Student: How does a small helical binder cover a site where greasy side chains lie beside acidic ones and exposed backbone, without leaving polar groups unpaired? The target is a bacterial DUF952 domain-containing protein.

Target sequence: MIFHIVKRGDWQQALDRRRYEPPSLAAEGFIHCSTLTQTLDTANRLFRGQTDLLLLYIDPEAVAGPLEWEPPADPGDERQAEIFPHLYGALNLDAVVQAVPFPCDPDGSFRWPQTVLT

Starting minibinder, our first parent: DPTMTARDYIRQYLREFLGVDDDDIEVLEEFIEAMREEGFDDLDEPISPAEEAEFFKIMDRAAIKVLRRAKARRQ

Tutor: We can compare each mutant with the parent, meaning the best design so far. All the structures and outcomes are computed, and none has been measured in an experiment.

Student: What does I to K at position 64, in the binder's third helix, do?

Tutor: It is computed to be strongly unfavorable. I64 rests against the target's M1 and D59, and the mutant cannot be placed reliably on the target. Lysine might seem a good partner for D59, but the cost of putting a charge against methionine probably outweighs that attraction.

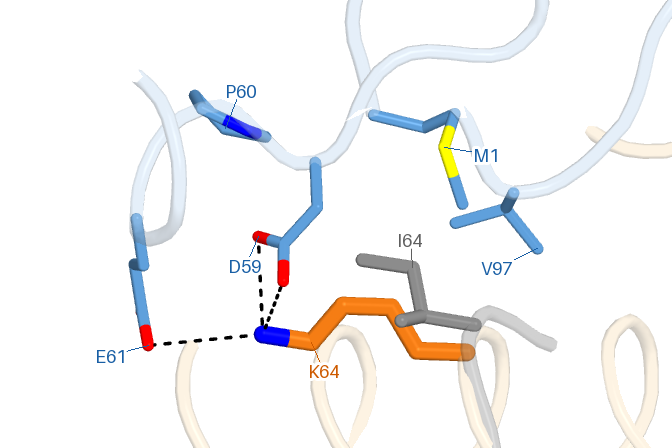
I to K at position 64, with the old side chain gray, the new one orange, and target residues including M1 and D59 blue. Each close-up shows one of several predicted models, with close polar atoms joined by dashes; some don't hold up in repeat predictions, and the text doesn't count them.

Student: And L to Y at position 67, a turn further along?

Tutor: The modelled interaction gets much weaker. L67 nestles among the target's M1, Y57, V97, Q98 and L117. With tyrosine, no dependable arrangement emerges, suggesting that a long, rigid ring does not fit this enclosed spot.

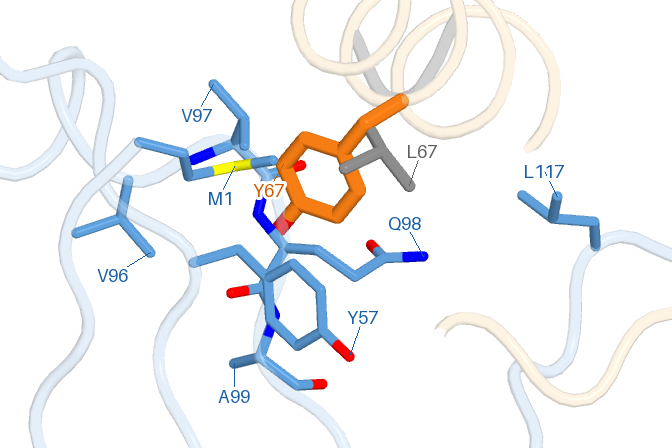
L to Y at position 67, overlaid on the parent's pose, with target M1, Y57, V97, Q98 and L117.

Student: What about V to A at position 27, in the second helix?

Tutor: That is predicted to be neutral, so the parent stays. Alanine hardly reaches the target's L117, which valine leans on. However, binder V20 now meets L117 and binder R73 hydrogen-bonds to its backbone, which may compensate.

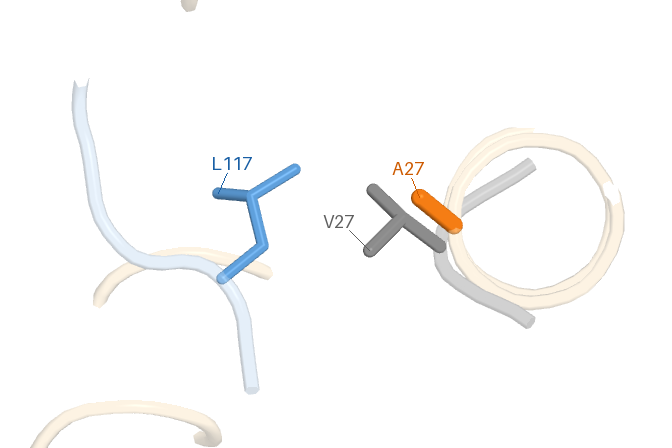
V to A at position 27, beside target L117.

Student: And R to Q at position 74, near the binder's C terminus?

Tutor: Predicted binding is essentially unchanged, and the substitution is not kept. Arginine's hydrogen bond to target Q98 goes, and glutamine only brushes V116. Binder L18 and V20 gain contacts with the target's tail, so that bond appears replaceable.

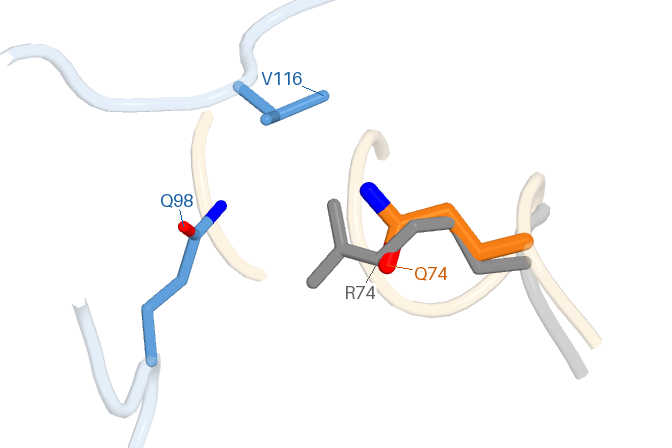
R to Q at position 74, with target Q98 and V116.

Student: Suppose we pair L to K at position 18, in the first helix, with R to Y at position 74?

Tutor: This mutant is a far poorer predicted binder, with no trustworthy placement. In the parent, L18 skirts the target's Y57 and P113 through T115, while R74 bonds to Q98. Since glutamine is tolerated at 74, the new charge at 18 is a suspect, but tyrosine's bulk could also be responsible.

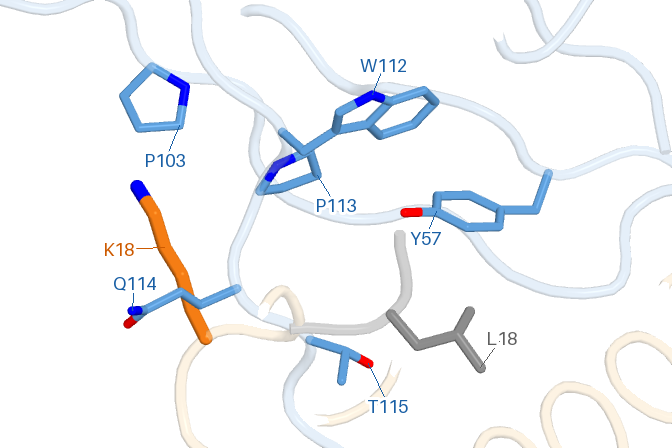
L to K at position 18, overlaid on the parent's pose, with target Y57, P113, Q114 and T115.

Student: How about F to L at position 56 with L to V at position 67, both in the third helix?

Tutor: The pair is predicted to be deleterious. Position 56 loses its hold on target L36. Valine at 67 still meets V97, Q98 and L117 but no longer reaches M1 or Y57. It may be too short, and it suits helices less well than leucine, though neither substitution is isolated here.

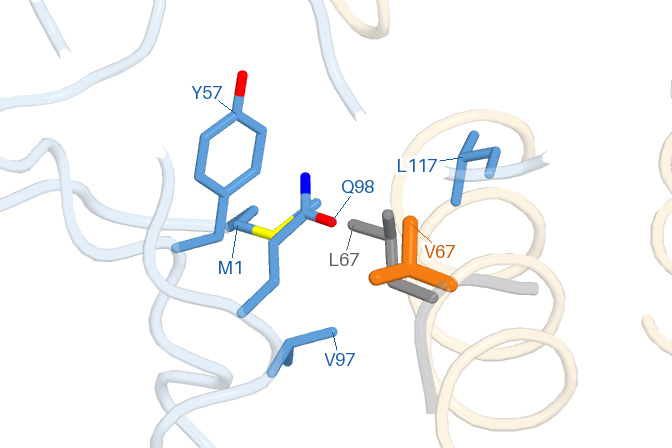
L to V at position 67, with target M1, Y57, V97, Q98 and L117.

Student: And F to L at position 56 with D to Q at position 60?

Tutor: The modelled interaction gets much stronger, and this becomes the parent. Here L56 keeps phenylalanine's contact with target L36. Q60 lies against M1 as aspartate does, but lacks its hydrogen bond to the backbone, and binder F17 loses a backbone hydrogen bond to Y57. These contacts do not explain the gain. Removing a charge beside nonpolar surface may help, but the credit belongs to the pair.

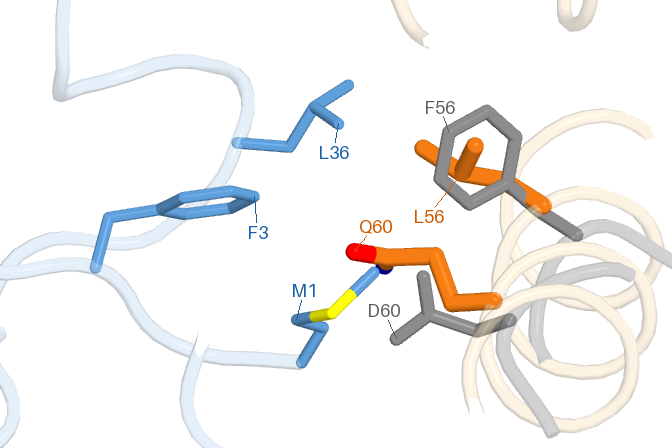
F to L at position 56 and D to Q at position 60, with target M1, F3 and L36.

Student: What follows from R to I at position 68 with A to V at position 70?

Tutor: That mutant is expected to be a much weaker binder. R68 forms a salt bridge with target D59, hydrogen-bonds to the backbone of D94 and lies along V97, whereas A70 merely grazes L117. The mutant has no convincing docked structure. Isoleucine can make neither polar interaction, a plausible cause, although valine may contribute.

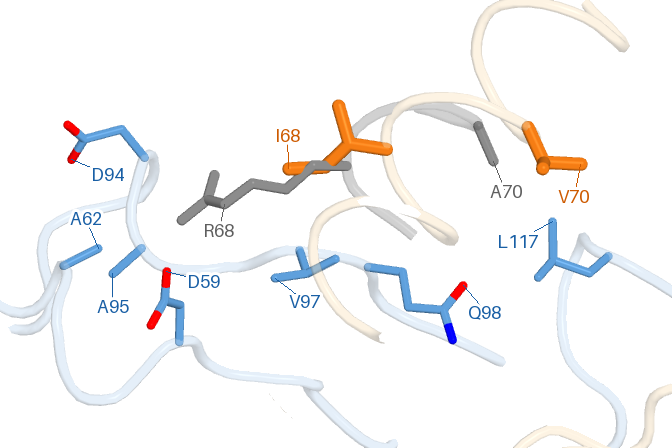
R to I at position 68 and A to V at position 70, with target D59, D94, V97 and L117.

Student: What about F to G at position 17, with G to D at position 19 in the adjoining loop?

Tutor: Together they are computed to be highly unfavorable, leaving the binder's position uncertain. F17 covers the target's L36 and W112, and G19 sits at the fringe of P113 and Q114. Glycine at 17 removes the ring and may loosen the first helix, while aspartate could strain the loop.

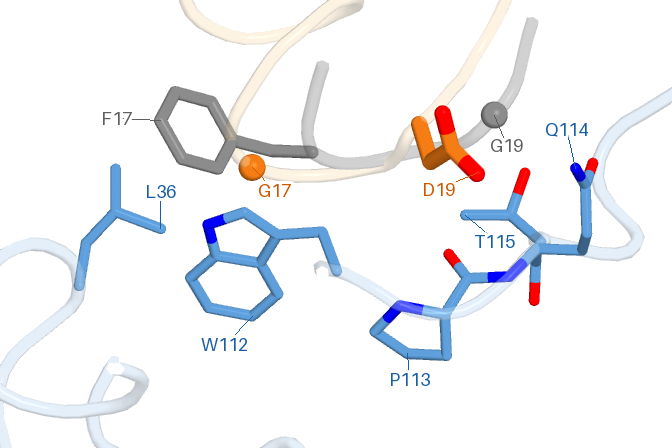
F to G at position 17 and G to D at position 19, with target L36, W112, P113 and Q114.

Student: And F to Y at position 17 with L to Y at position 18?

Tutor: This is a better predicted binder, and both tyrosines carry forward. Y17 still covers target L36 and W112. Where L18 meets V116 in the parent, Y18 spreads across Y57, T115 and L117. Elsewhere, binder Q60 gains a hydrogen bond to M1's backbone, while L67 loses some contact. The broader reach at 18 may be what helps, but the two effects cannot be separated.

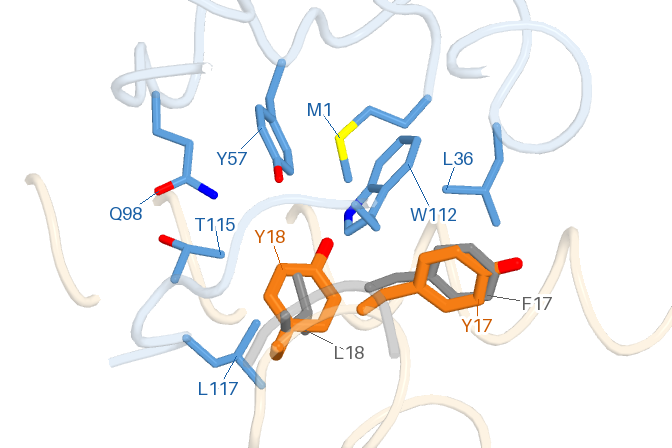
F to Y at position 17 and L to Y at position 18, with target L36, Y57, W112, T115 and L117.

Student: What does A to M at position 63, in the third helix, do?

Tutor: It is predicted to be beneficial and joins the parent. Alanine scarcely reaches the target's M1 and L117, whereas methionine settles against both, and binder L67 regains contact with M1. The long, flexible, nonpolar side chain seems to fill a gap.

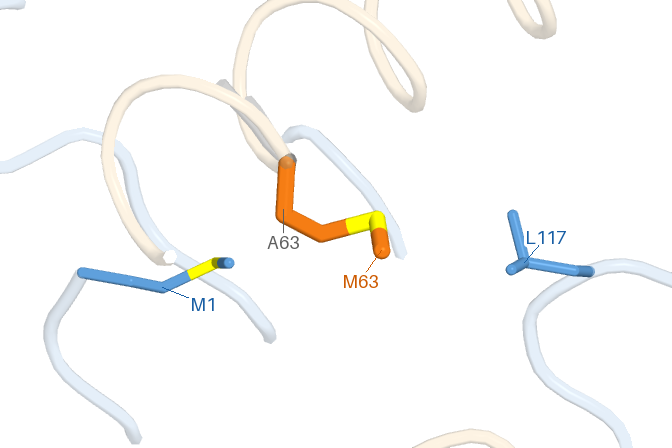
A to M at position 63, with target M1 and L117.

Student: Then Q to V at position 60 with M to P at position 63?

Tutor: The modelled interaction gets far weaker, and no reliable complex emerges. In this parent, Q60 rests on target L36 and M63 bridges M1 and L117. Proline lacks the backbone NH that a helix needs, and branched valine also favors helices less, so the pair probably distorts this contact surface.

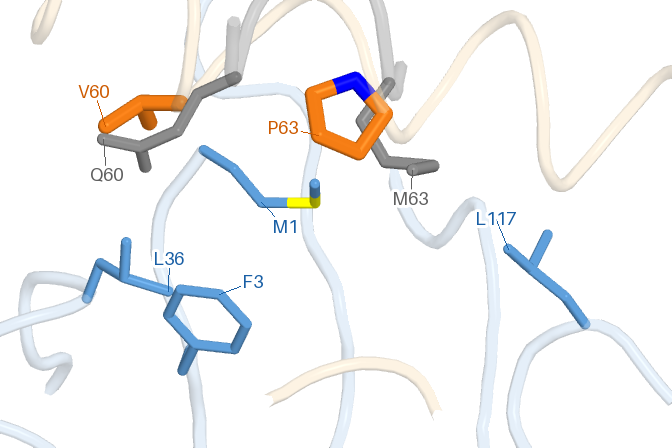
Q to V at position 60 and M to P at position 63, overlaid on the parent's pose, with target M1, L36 and L117.

Student: How does Y to R at position 17 fare with I to L at position 64?

Tutor: The combination is predicted to be severely deleterious. Arginine still touches target L36 and W112, but brings charge to a nonpolar patch. L64 keeps D59 and loses M1. Binder M63 also loses M1, and R68 no longer bonds to D94's backbone. Either substitution could be responsible.

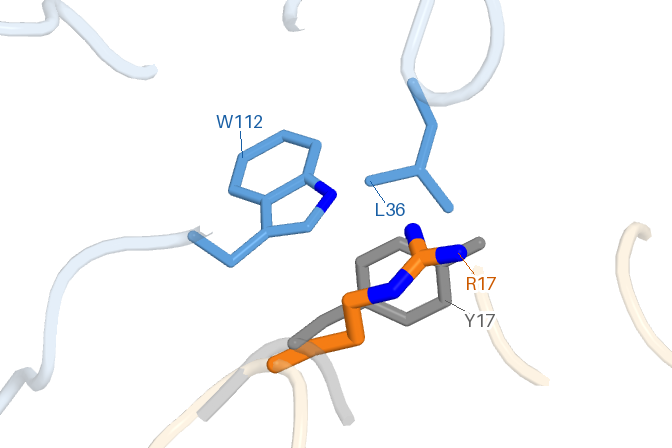
Y to R at position 17, with target L36 and W112.

Student: And Y to M at position 18 with V to M at position 66?

Tutor: That gives a much poorer predicted binder. M18 meets target T115 and L117 but gives up tyrosine's contacts with Y57 and V116, while binder M63 and L67 slip off L117. Position 66 stays at the margin of L117 with either residue, so the missing ring is the likelier cause, though it is not isolated.

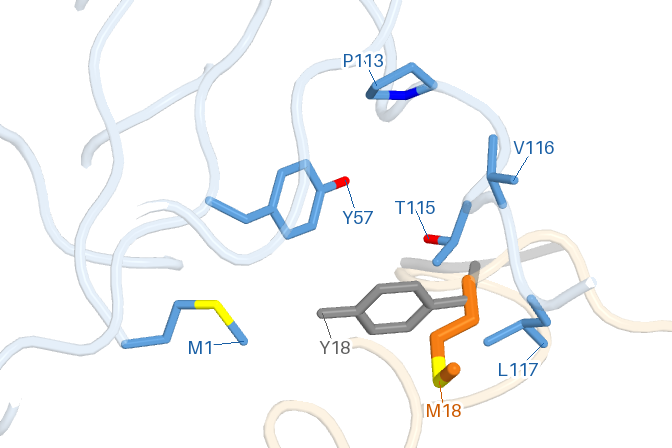
Y to M at position 18, with target Y57, T115, V116 and L117.

Student: What of Y to V at position 18 with Q to Y at position 60?

Tutor: It is computed to be very unfavorable, with no well-defined binding arrangement. Valine is probably too short to span the target's Y57, V116 and L117 as Y18 does, and a ring at 60 may crowd L36, where glutamine fits.

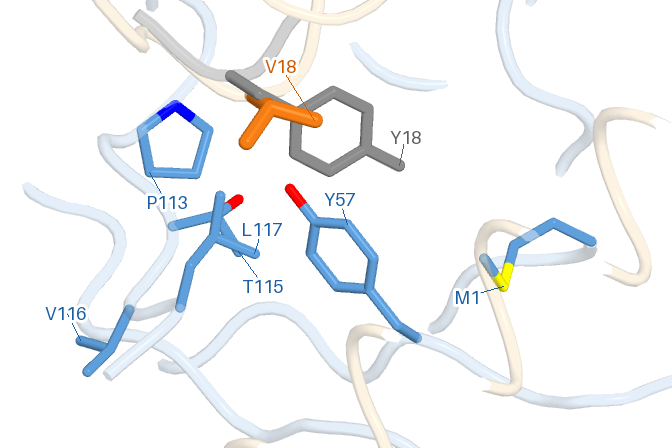
Y to V at position 18, with target Y57, V116 and L117.

Student: And Y to F at position 18 alone?

Tutor: This mutant is expected to be a weaker binder, so tyrosine stays. Phenylalanine keeps target Y57 and L117 but trades V116 for T115. Only the hydroxyl differs, and no hydrogen bond from it is evident, so the contacts leave the reason unclear. It may help position the ring or suit a partly exposed edge.

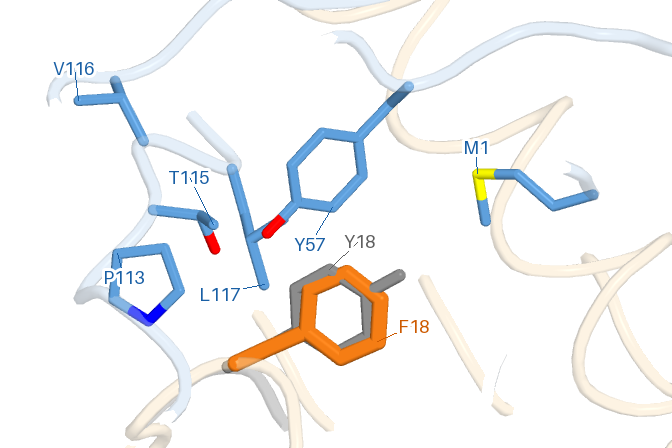
Y to F at position 18, with target Y57, T115, V116 and L117.

Student: Which design comes out best overall?

Tutor: The one carrying F to Y at position 17, L to Y at position 18, F to L at position 56, D to Q at position 60 and A to M at position 63. It is a far better predicted binder than the start, with a confidently modelled interface.

Final sequence: DPTMTARDYIRQYLREYYGVDDDDIEVLEEFIEAMREEGFDDLDEPISPAEEAEFLKIMQRAMIKVLRRAKARRQ

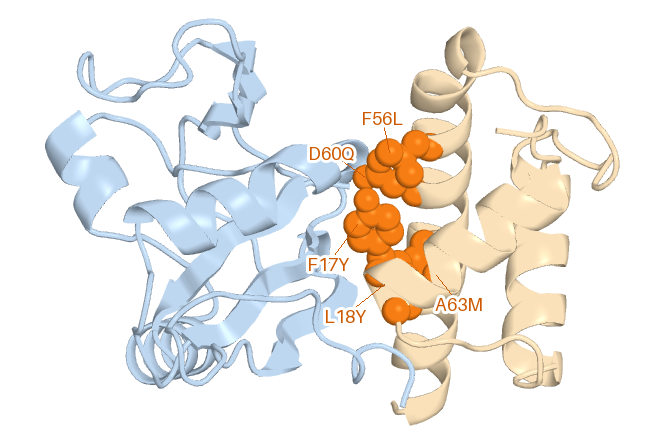
The whole final complex, with the target pale blue, the binder pale orange and side chains that differ from the start as orange spheres.

Student: So what does this target want from a binder?

Tutor: The predictions favor a nonpolar center with polar anchors alongside. On the binder's third helix, M63, I64 and L67 gather around the target's M1, with M63 and L67 also reaching L117. Shape seems to matter, since methionine outdoes alanine at 63 and leucine outdoes tyrosine at 67. Binder L56 and an uncharged Q60, favored as a pair, meet target L36.

On the first helix, the predictions favor an aromatic ring at 17 over target L36 and W112, and tyrosine at 18 against Y57, V116 and L117. The polar anchors are binder R68, paired with target D59 and the backbone of D94, binder K71, bonded to the backbone of V96, and binder G19, whose backbone bonds to Q114. Positions 27 and 74 tolerate the smaller residues tried.

The predictions argue against lysine at 64 and tyrosine at 67. Less certainly, because the substitutions come in pairs, they also argue against removing the rings at 17 and 18, shortening L67, replacing R68 with a nonpolar residue or putting proline in the third helix.